Client: A methionine on one helix of my target, a phage tail protein from Rhodobacterales, sits among the phenylalanines of my minibinder.

The target sequence is MTQLVLNALTDHYNRLRLQCYVVPGITQADGGPLEIYYDPPTNAQGNEIQTRAKGNTALTTLYTVLLLAKDKDGNRLFDDSAGTVQALTENVPGRVLTGIAAAIMTFSDGAKLGNSSSPAPTPDLSTG

The starting binder is SYERLEEIVKEAKDEEEFVRLFKERLIGPGFQGFGVSEFFDEIAFAKLEEYYDHLDELRRRNQ

The two are predicted to dock like this:
Amino acid sequence: MTQLVLNALTDHYNRLRLQCYVVPGITQADGGPLEIYYDPPTNAQGNEIQTRAKGNTALTTLYTVLLLAKDKDGNRLFDDSAGTVQALTENVPGRVLTGIAAAIMTFSDGAKLGNSSSPAPTPDLSTG
Amino acid sequence: SYERLEEIVKEAKDEEEFVRLFKERLIGPGFQGFGVSEFFDEIAFAKLEEYYDHLDELRRRNQ
């Protein structure tokens, strides 16, 4: 019973992976739009973000992006080196970071809000 | 899709009610680890702003 339920929950999670947010107004070097991918946030990820941010709202936004933003292959976009943290803090507008965090945090079971979309929708998403 | 955001915008009488409904319906209880009410307020406002930008785009496209 326990393993069967865990398998079902895990399979559900795996179908919702790799949602895509198109960052408004930003293009990549190849001329295409900047695309940020992400999975549904887990409680473990929330706890890690809160540990790093220590309740600071701007740092919560920063670490949401730093830890949860992924490329199209599911690899993290950002390491958590001091240089990366400094660049995100100093060289990226706060509104851009908030927009990415908003896309990540408004992910819900099969719901697509605003400029976010699933790159590989499944029947479970279409019935939601 | 902006359907769920539109429903909340049409139901809410002001920004305070929009934020409350947004957090209740579109931010799941599983995000308790992300902590702070102010953070989620900012998320709600960011999505509201995105929705109004979408309406402006639709207005231009349909003119």

Consultant: That is the target's Met105, against which binder Phe31, Phe34, Phe39 and Phe40 pack. All structures and outcomes here are computed, with no experimental check. Each mutant is built on, and compared with, the best design so far, the incumbent.

Client: Would I43R make a stronger or a weaker candidate?

Consultant: Far weaker, the predictions say. Ile43, on the binder's fourth helix, packs against target Ala101 and Ala102. Arginine yields no reliable pose, perhaps because a long, charged side chain suits that nonpolar patch poorly.

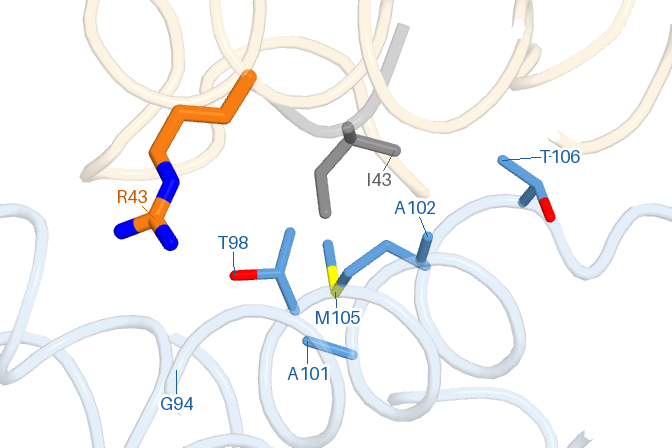
I43R overlaid on the earlier pose near target Ala101 and Ala102, with the old side chain gray, the new one orange and target residues blue. Throughout, dashed lines are the polar contacts of just the one model drawn; a bond that most other predictions lack is treated as absent in the text.

Client: Does I43L leave the target bound more firmly?

Consultant: Yes, more firmly in the model, so it becomes the incumbent. Leucine keeps both alanine contacts and reaches target Met105, probably helped by branching farther from the backbone. The pose shifts: binder Leu26 meets target Thr106, binder Ala46 meets target Thr98, and binder Glu50 hydrogen-bonds to target Tyr21.

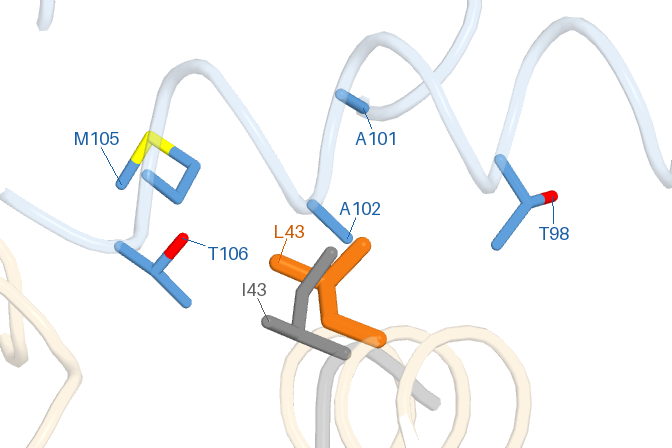
I43L beside target Ala101, Ala102 and Met105.

Client: Would you expect L43F to destabilise the complex?

Consultant: Yes, I expect so, and severely. Leucine's packing on target Ala101, Ala102 and Met105 gives way to an uncertain pose. A rigid ring may be too bulky here.

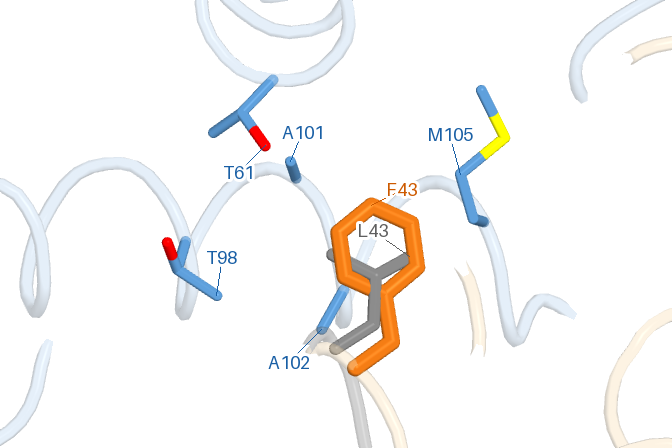
L43F with target Ala101, Ala102 and Met105.

Client: Is F39Q a stronger or a weaker candidate?

Consultant: Much weaker, by prediction. Phe39, also on the binder's fourth helix, covers target Thr60, Thr61 and Met105. With glutamine no convincing pose emerges, suggesting that a polar amide cannot replace that broad hydrophobic face.

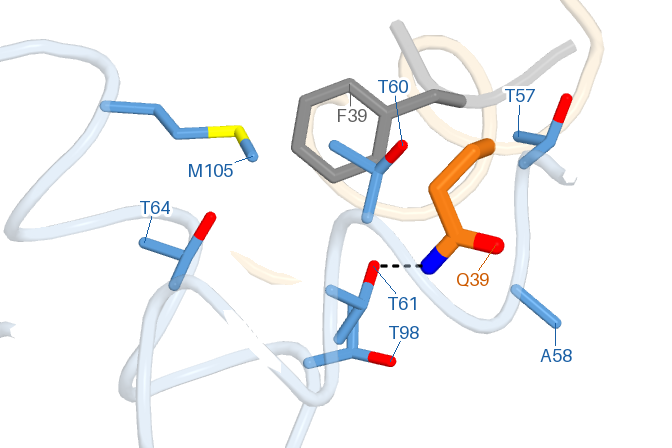
F39Q near target Thr60, Thr61 and Met105.

Client: I'm curious whether L43Y holds the target more firmly.

Consultant: No, the modelled hold is far looser. Leucine's contacts with the target's alanines and Met105 are replaced by no dependable arrangement, which again suggests trouble fitting a ring.

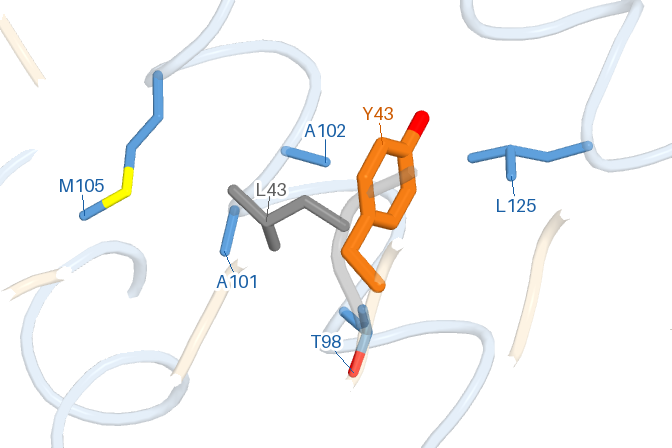
L43Y alongside target Ala101, Ala102 and Met105.

Client: Would F31Y destabilise the complex?

Consultant: No, it is predicted to stabilise it, and the swap is carried forward. On the binder's third helix, the ring still packs on target Pro41 and Met105, while the new hydroxyl can explain an added hydrogen bond to Pro41's backbone. Tyr31 also touches target Phe107, and binder Phe34 gains target Thr42.

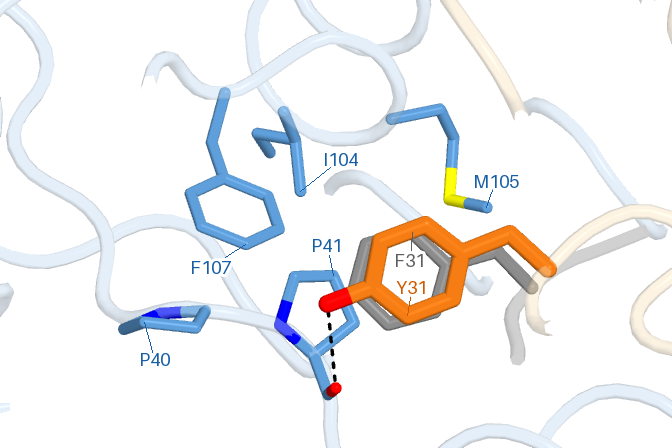
F31Y among target Pro41, Met105 and Phe107.

Client: Stronger or weaker with G35Y?

Consultant: Weaker, the model suggests. Gly35, in a binder loop, only grazes target Gln50 and Thr60. Tyrosine packs on both and on Met105, but the pose moves. Despite some gains elsewhere, binder Gly33 loses its backbone hydrogen bond to target Gln50, and binder Phe34 leaves target Pro41 and Thr42. The added bulk seems to cost more than it brings.

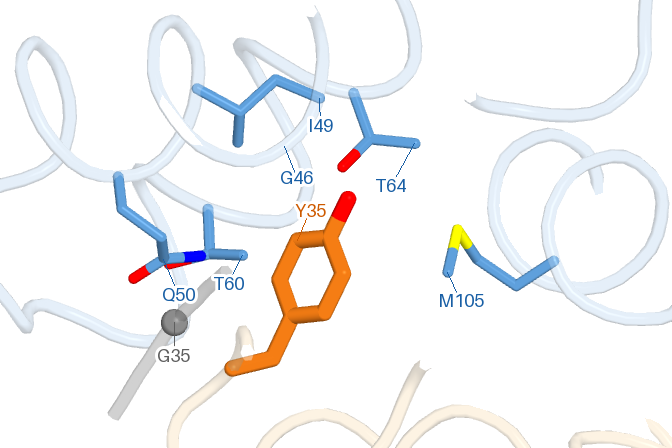
G35Y with target Gln50, Thr60 and Met105.

Client: Does E49R bind more firmly than the incumbent?

Consultant: No, about as firmly in the predictions, so glutamate stays. On the binder's fourth helix, Glu49 forms a salt bridge with target Arg95. In a shifted pose, arginine packs against Arg95 despite their like charges, so that bridge appears dispensable.

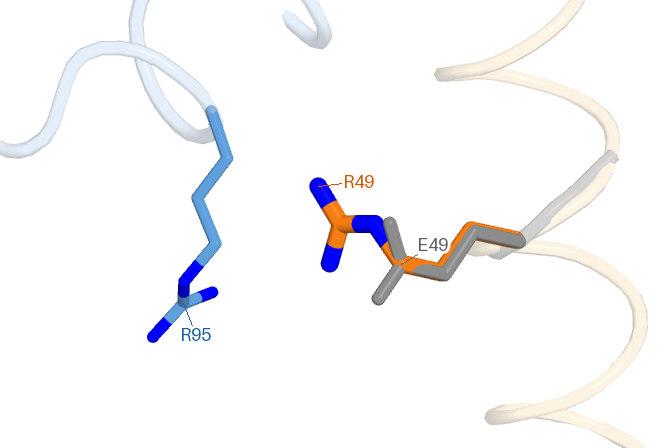
E49R next to target Arg95.

Client: Should I expect L43M to destabilise the complex?

Consultant: Yes, the computed loss is large. Methionine touches target Ala101, Ala102 and Met105 just as leucine does, so the contacts don't explain it. Leucine's compact, branched shape may matter.

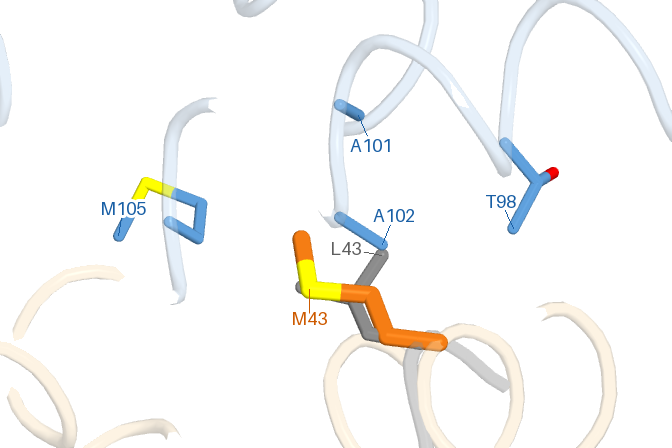
L43M against target Ala101, Ala102 and Met105.

Client: Would L26E be a stronger or a weaker candidate?

Consultant: Far weaker, as modelled. Leu26, on the binder's second helix, rests on target Thr106. Glutamate leaves no trustworthy pose, possibly because it puts a charge where nonpolar packing is needed.

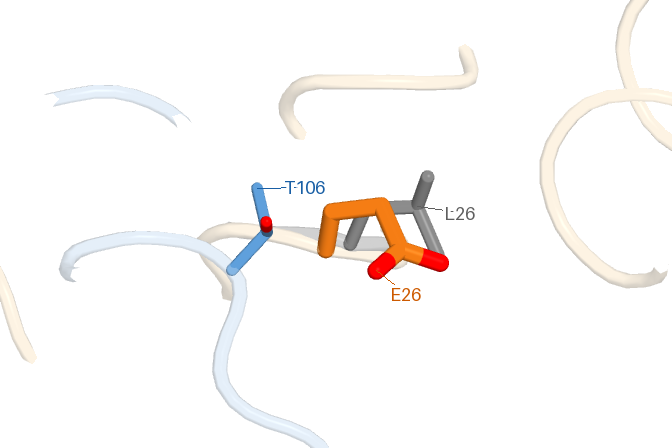
L26E overlaid on the earlier pose near target Thr106.

Client: Is the target held more firmly with K47I?

Consultant: No, much less firmly, by prediction. Lys47, on the binder's fourth helix, merely brushes target Tyr21, Ala102 and Ala103, yet isoleucine gives no reliable pose. Such light contacts don't account for a loss this large.

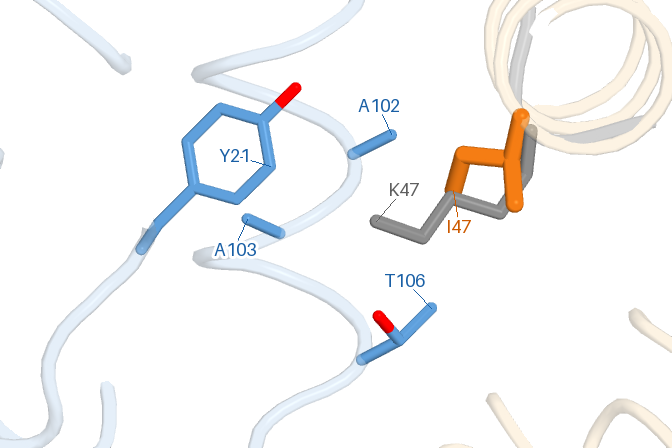
K47I overlaid on the earlier pose near target Tyr21, Ala102 and Ala103.

Client: Would E3N destabilise the complex?

Consultant: No, predicted stability stays about the same, and the incumbent stands. Neither glutamate nor asparagine at this spot on the binder's first helix makes lasting contact with the target.

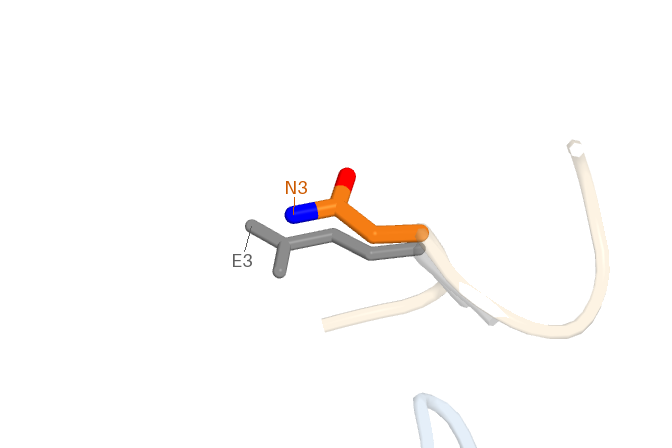
E3N, with the old binder laid onto the new pose and no target residue close enough to draw.

Client: Is V36N a stronger or a weaker candidate?

Consultant: Stronger, the model indicates, making it the new incumbent. Val36, in the loop before the binder's fourth helix, hardly reaches target Gly55 and Thr57. Asparagine hydrogen-bonds to Thr57 and the backbone of Gly55, so a small amide seems to suit this polar spot. The pose adjusts, bringing binder Phe40 onto target Met105.

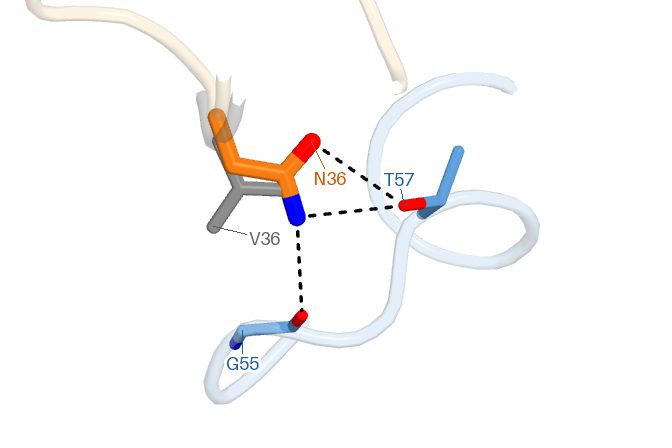
V36N beside target Gly55 and Thr57.

Client: On this incumbent, does L43Y give a firmer hold?

Consultant: No, the predicted hold is again far weaker. This time tyrosine finds a pose, keeping leucine's contacts, adding target Thr98 and hydrogen-bonding to target Thr61. But the binder shifts: its Asn36 loses both hydrogen bonds, and its Glu38 loses one to target Thr57. Accommodating the ring apparently disrupts that polar cluster.

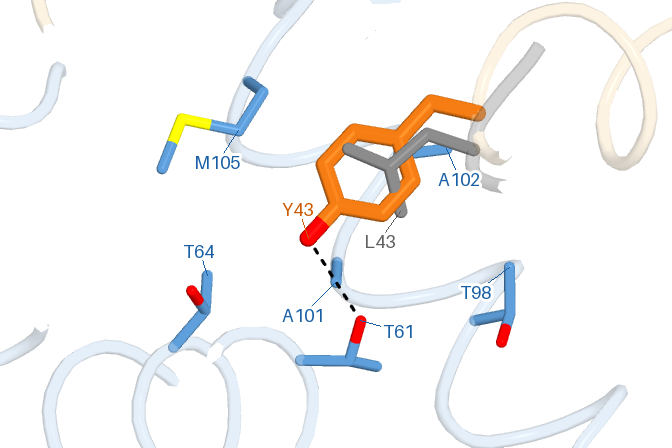
L43Y among target Thr61, Thr98, Ala101, Ala102 and Met105.

Client: Would you expect K47Q to destabilise the complex?

Consultant: Yes, that is the prediction. Glutamine packs on target Ala102, which lysine only skims, but binder Phe34 loses target Thr42 and binder Phe40 loses target Met105. Since isoleucine also fares badly, lysine's charge or reach may help.

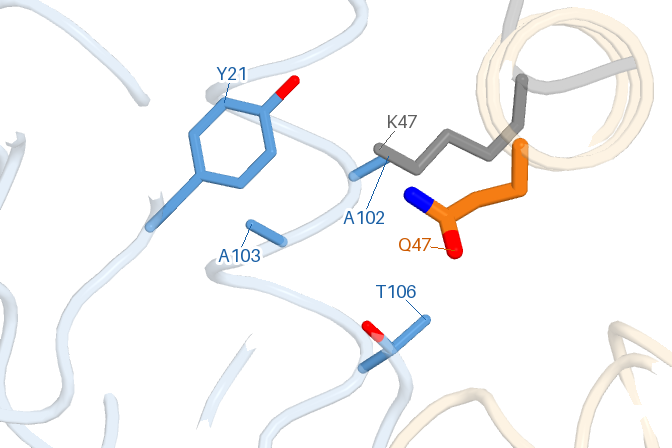
K47Q near target Ala102, Ala103 and Thr106.

Client: Stronger or weaker if we revert with Y31F?

Consultant: Weaker, as computed. Phenylalanine still packs on target Pro41 and Met105, and touches Phe107, but lacks the hydrogen bond to Pro41's backbone. That points to the hydroxyl as tyrosine's advantage.

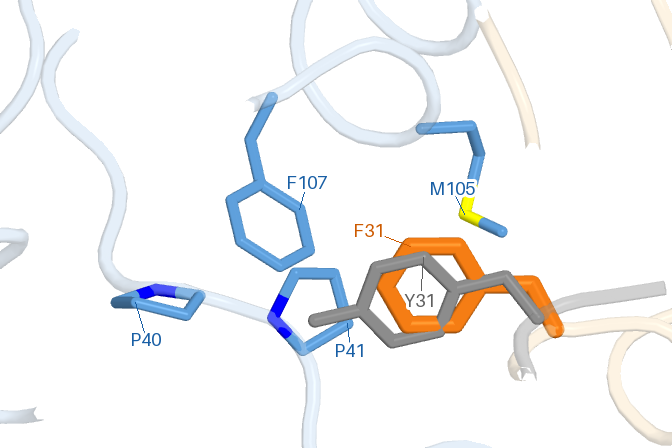
Y31F with target Pro41, Met105 and Phe107.

Client: Does E50R leave the target more firmly bound?

Consultant: No, less firmly in the model. Glu50, on the binder's fourth helix, hydrogen-bonds to target Tyr21 and packs on it and Pro24. Arginine keeps only Pro24. Binder Lys47 gains packing on target Ala102 and Thr106, seemingly too little to make up for Tyr21.

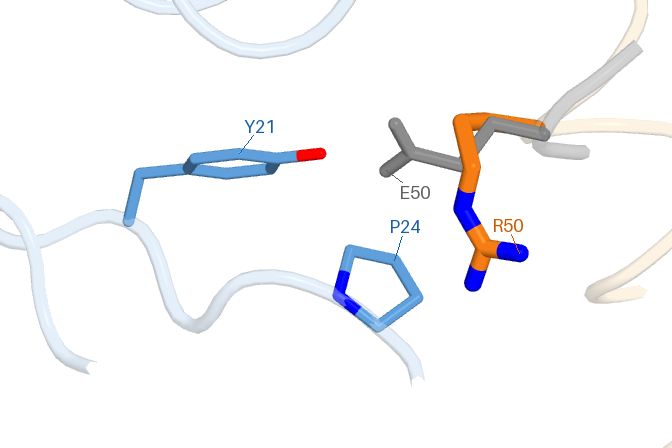
E50R beside target Tyr21 and Pro24.

Client: Would L26V destabilise the complex?

Consultant: Yes, I expect a large loss. Valine still touches target Thr106, though the pose shifts, and the contacts offer no clear cause. Given glutamate's result too, the position may need both leucine's reach and its nonpolar character.

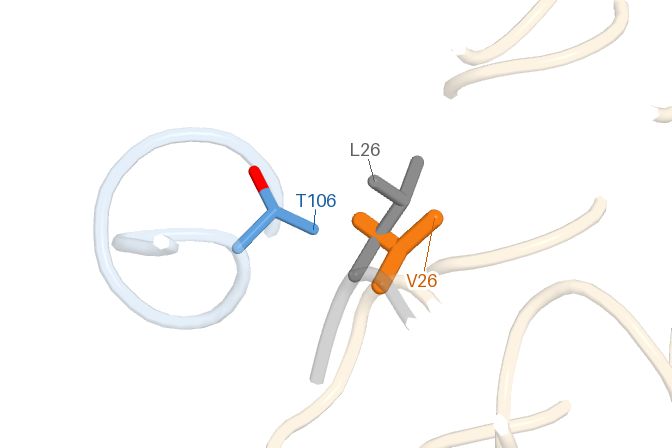
L26V against target Thr106.

Client: Is R4Y a stronger or a weaker candidate?

Consultant: Weaker, by prediction. Arg4, on the binder's first helix, makes glancing contact with target Ser108 and Asp109. Tyrosine packs on target Leu113 instead, in a shifted pose. Losing a positive charge near Asp109 might contribute, but that is uncertain.

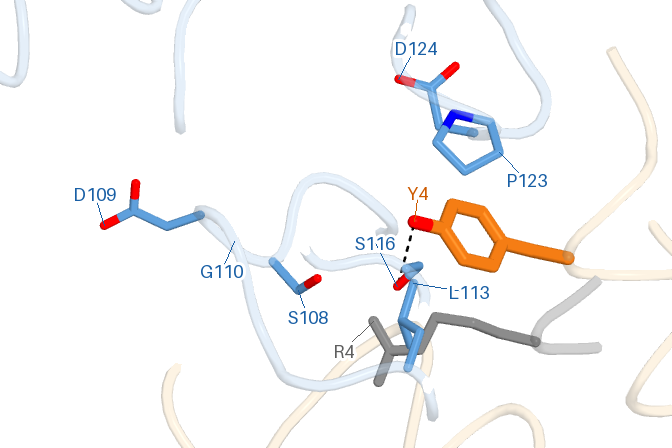
R4Y near target Ser108, Asp109 and Leu113.

Client: Which design comes out best overall?

Consultant: The one carrying F31Y+V36N+I43L, predicted to be far better than the start, with a confidently modelled interface.

Its sequence is SYERLEEIVKEAKDEEEFVRLFKERLIGPGYQGFGNSEFFDELAFAKLEEYYDHLDELRRRNQ

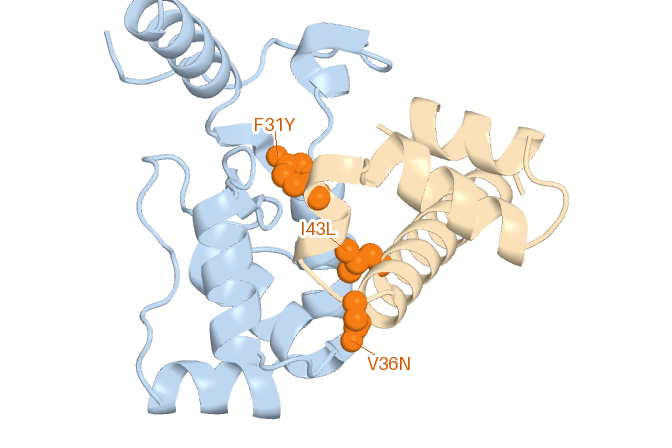
The final complex, with the target pale blue, the binder pale orange and the side chains that differ from the start as orange spheres.

Client: So what does this target want from a binder?

Consultant: The predictions favor hydrophobic packing around the target's Met105, supplied by binder Ile27, Tyr31, Phe34, Phe39, Phe40 and Leu43. They favor leucine specifically at binder position 43, over the target's Ala101 and Ala102, and at 26, against its Thr106, with a large nonpolar ring at 39.

Around that core they favor well-placed hydrogen bonds: binder Tyr31 to the backbone of target Pro41, binder Asn36 to target Gly55 and Thr57, and binder Glu50 to target Tyr21. Binder Gly35, Lys47 and Arg4 are best kept, while positions 3 and 49 tolerate the swaps tried.

They disfavor rings, arginine or methionine at 43, glutamate or valine at 26, glutamine at 39, and bulk that gains local contacts while pulling the rest of the interface out of place.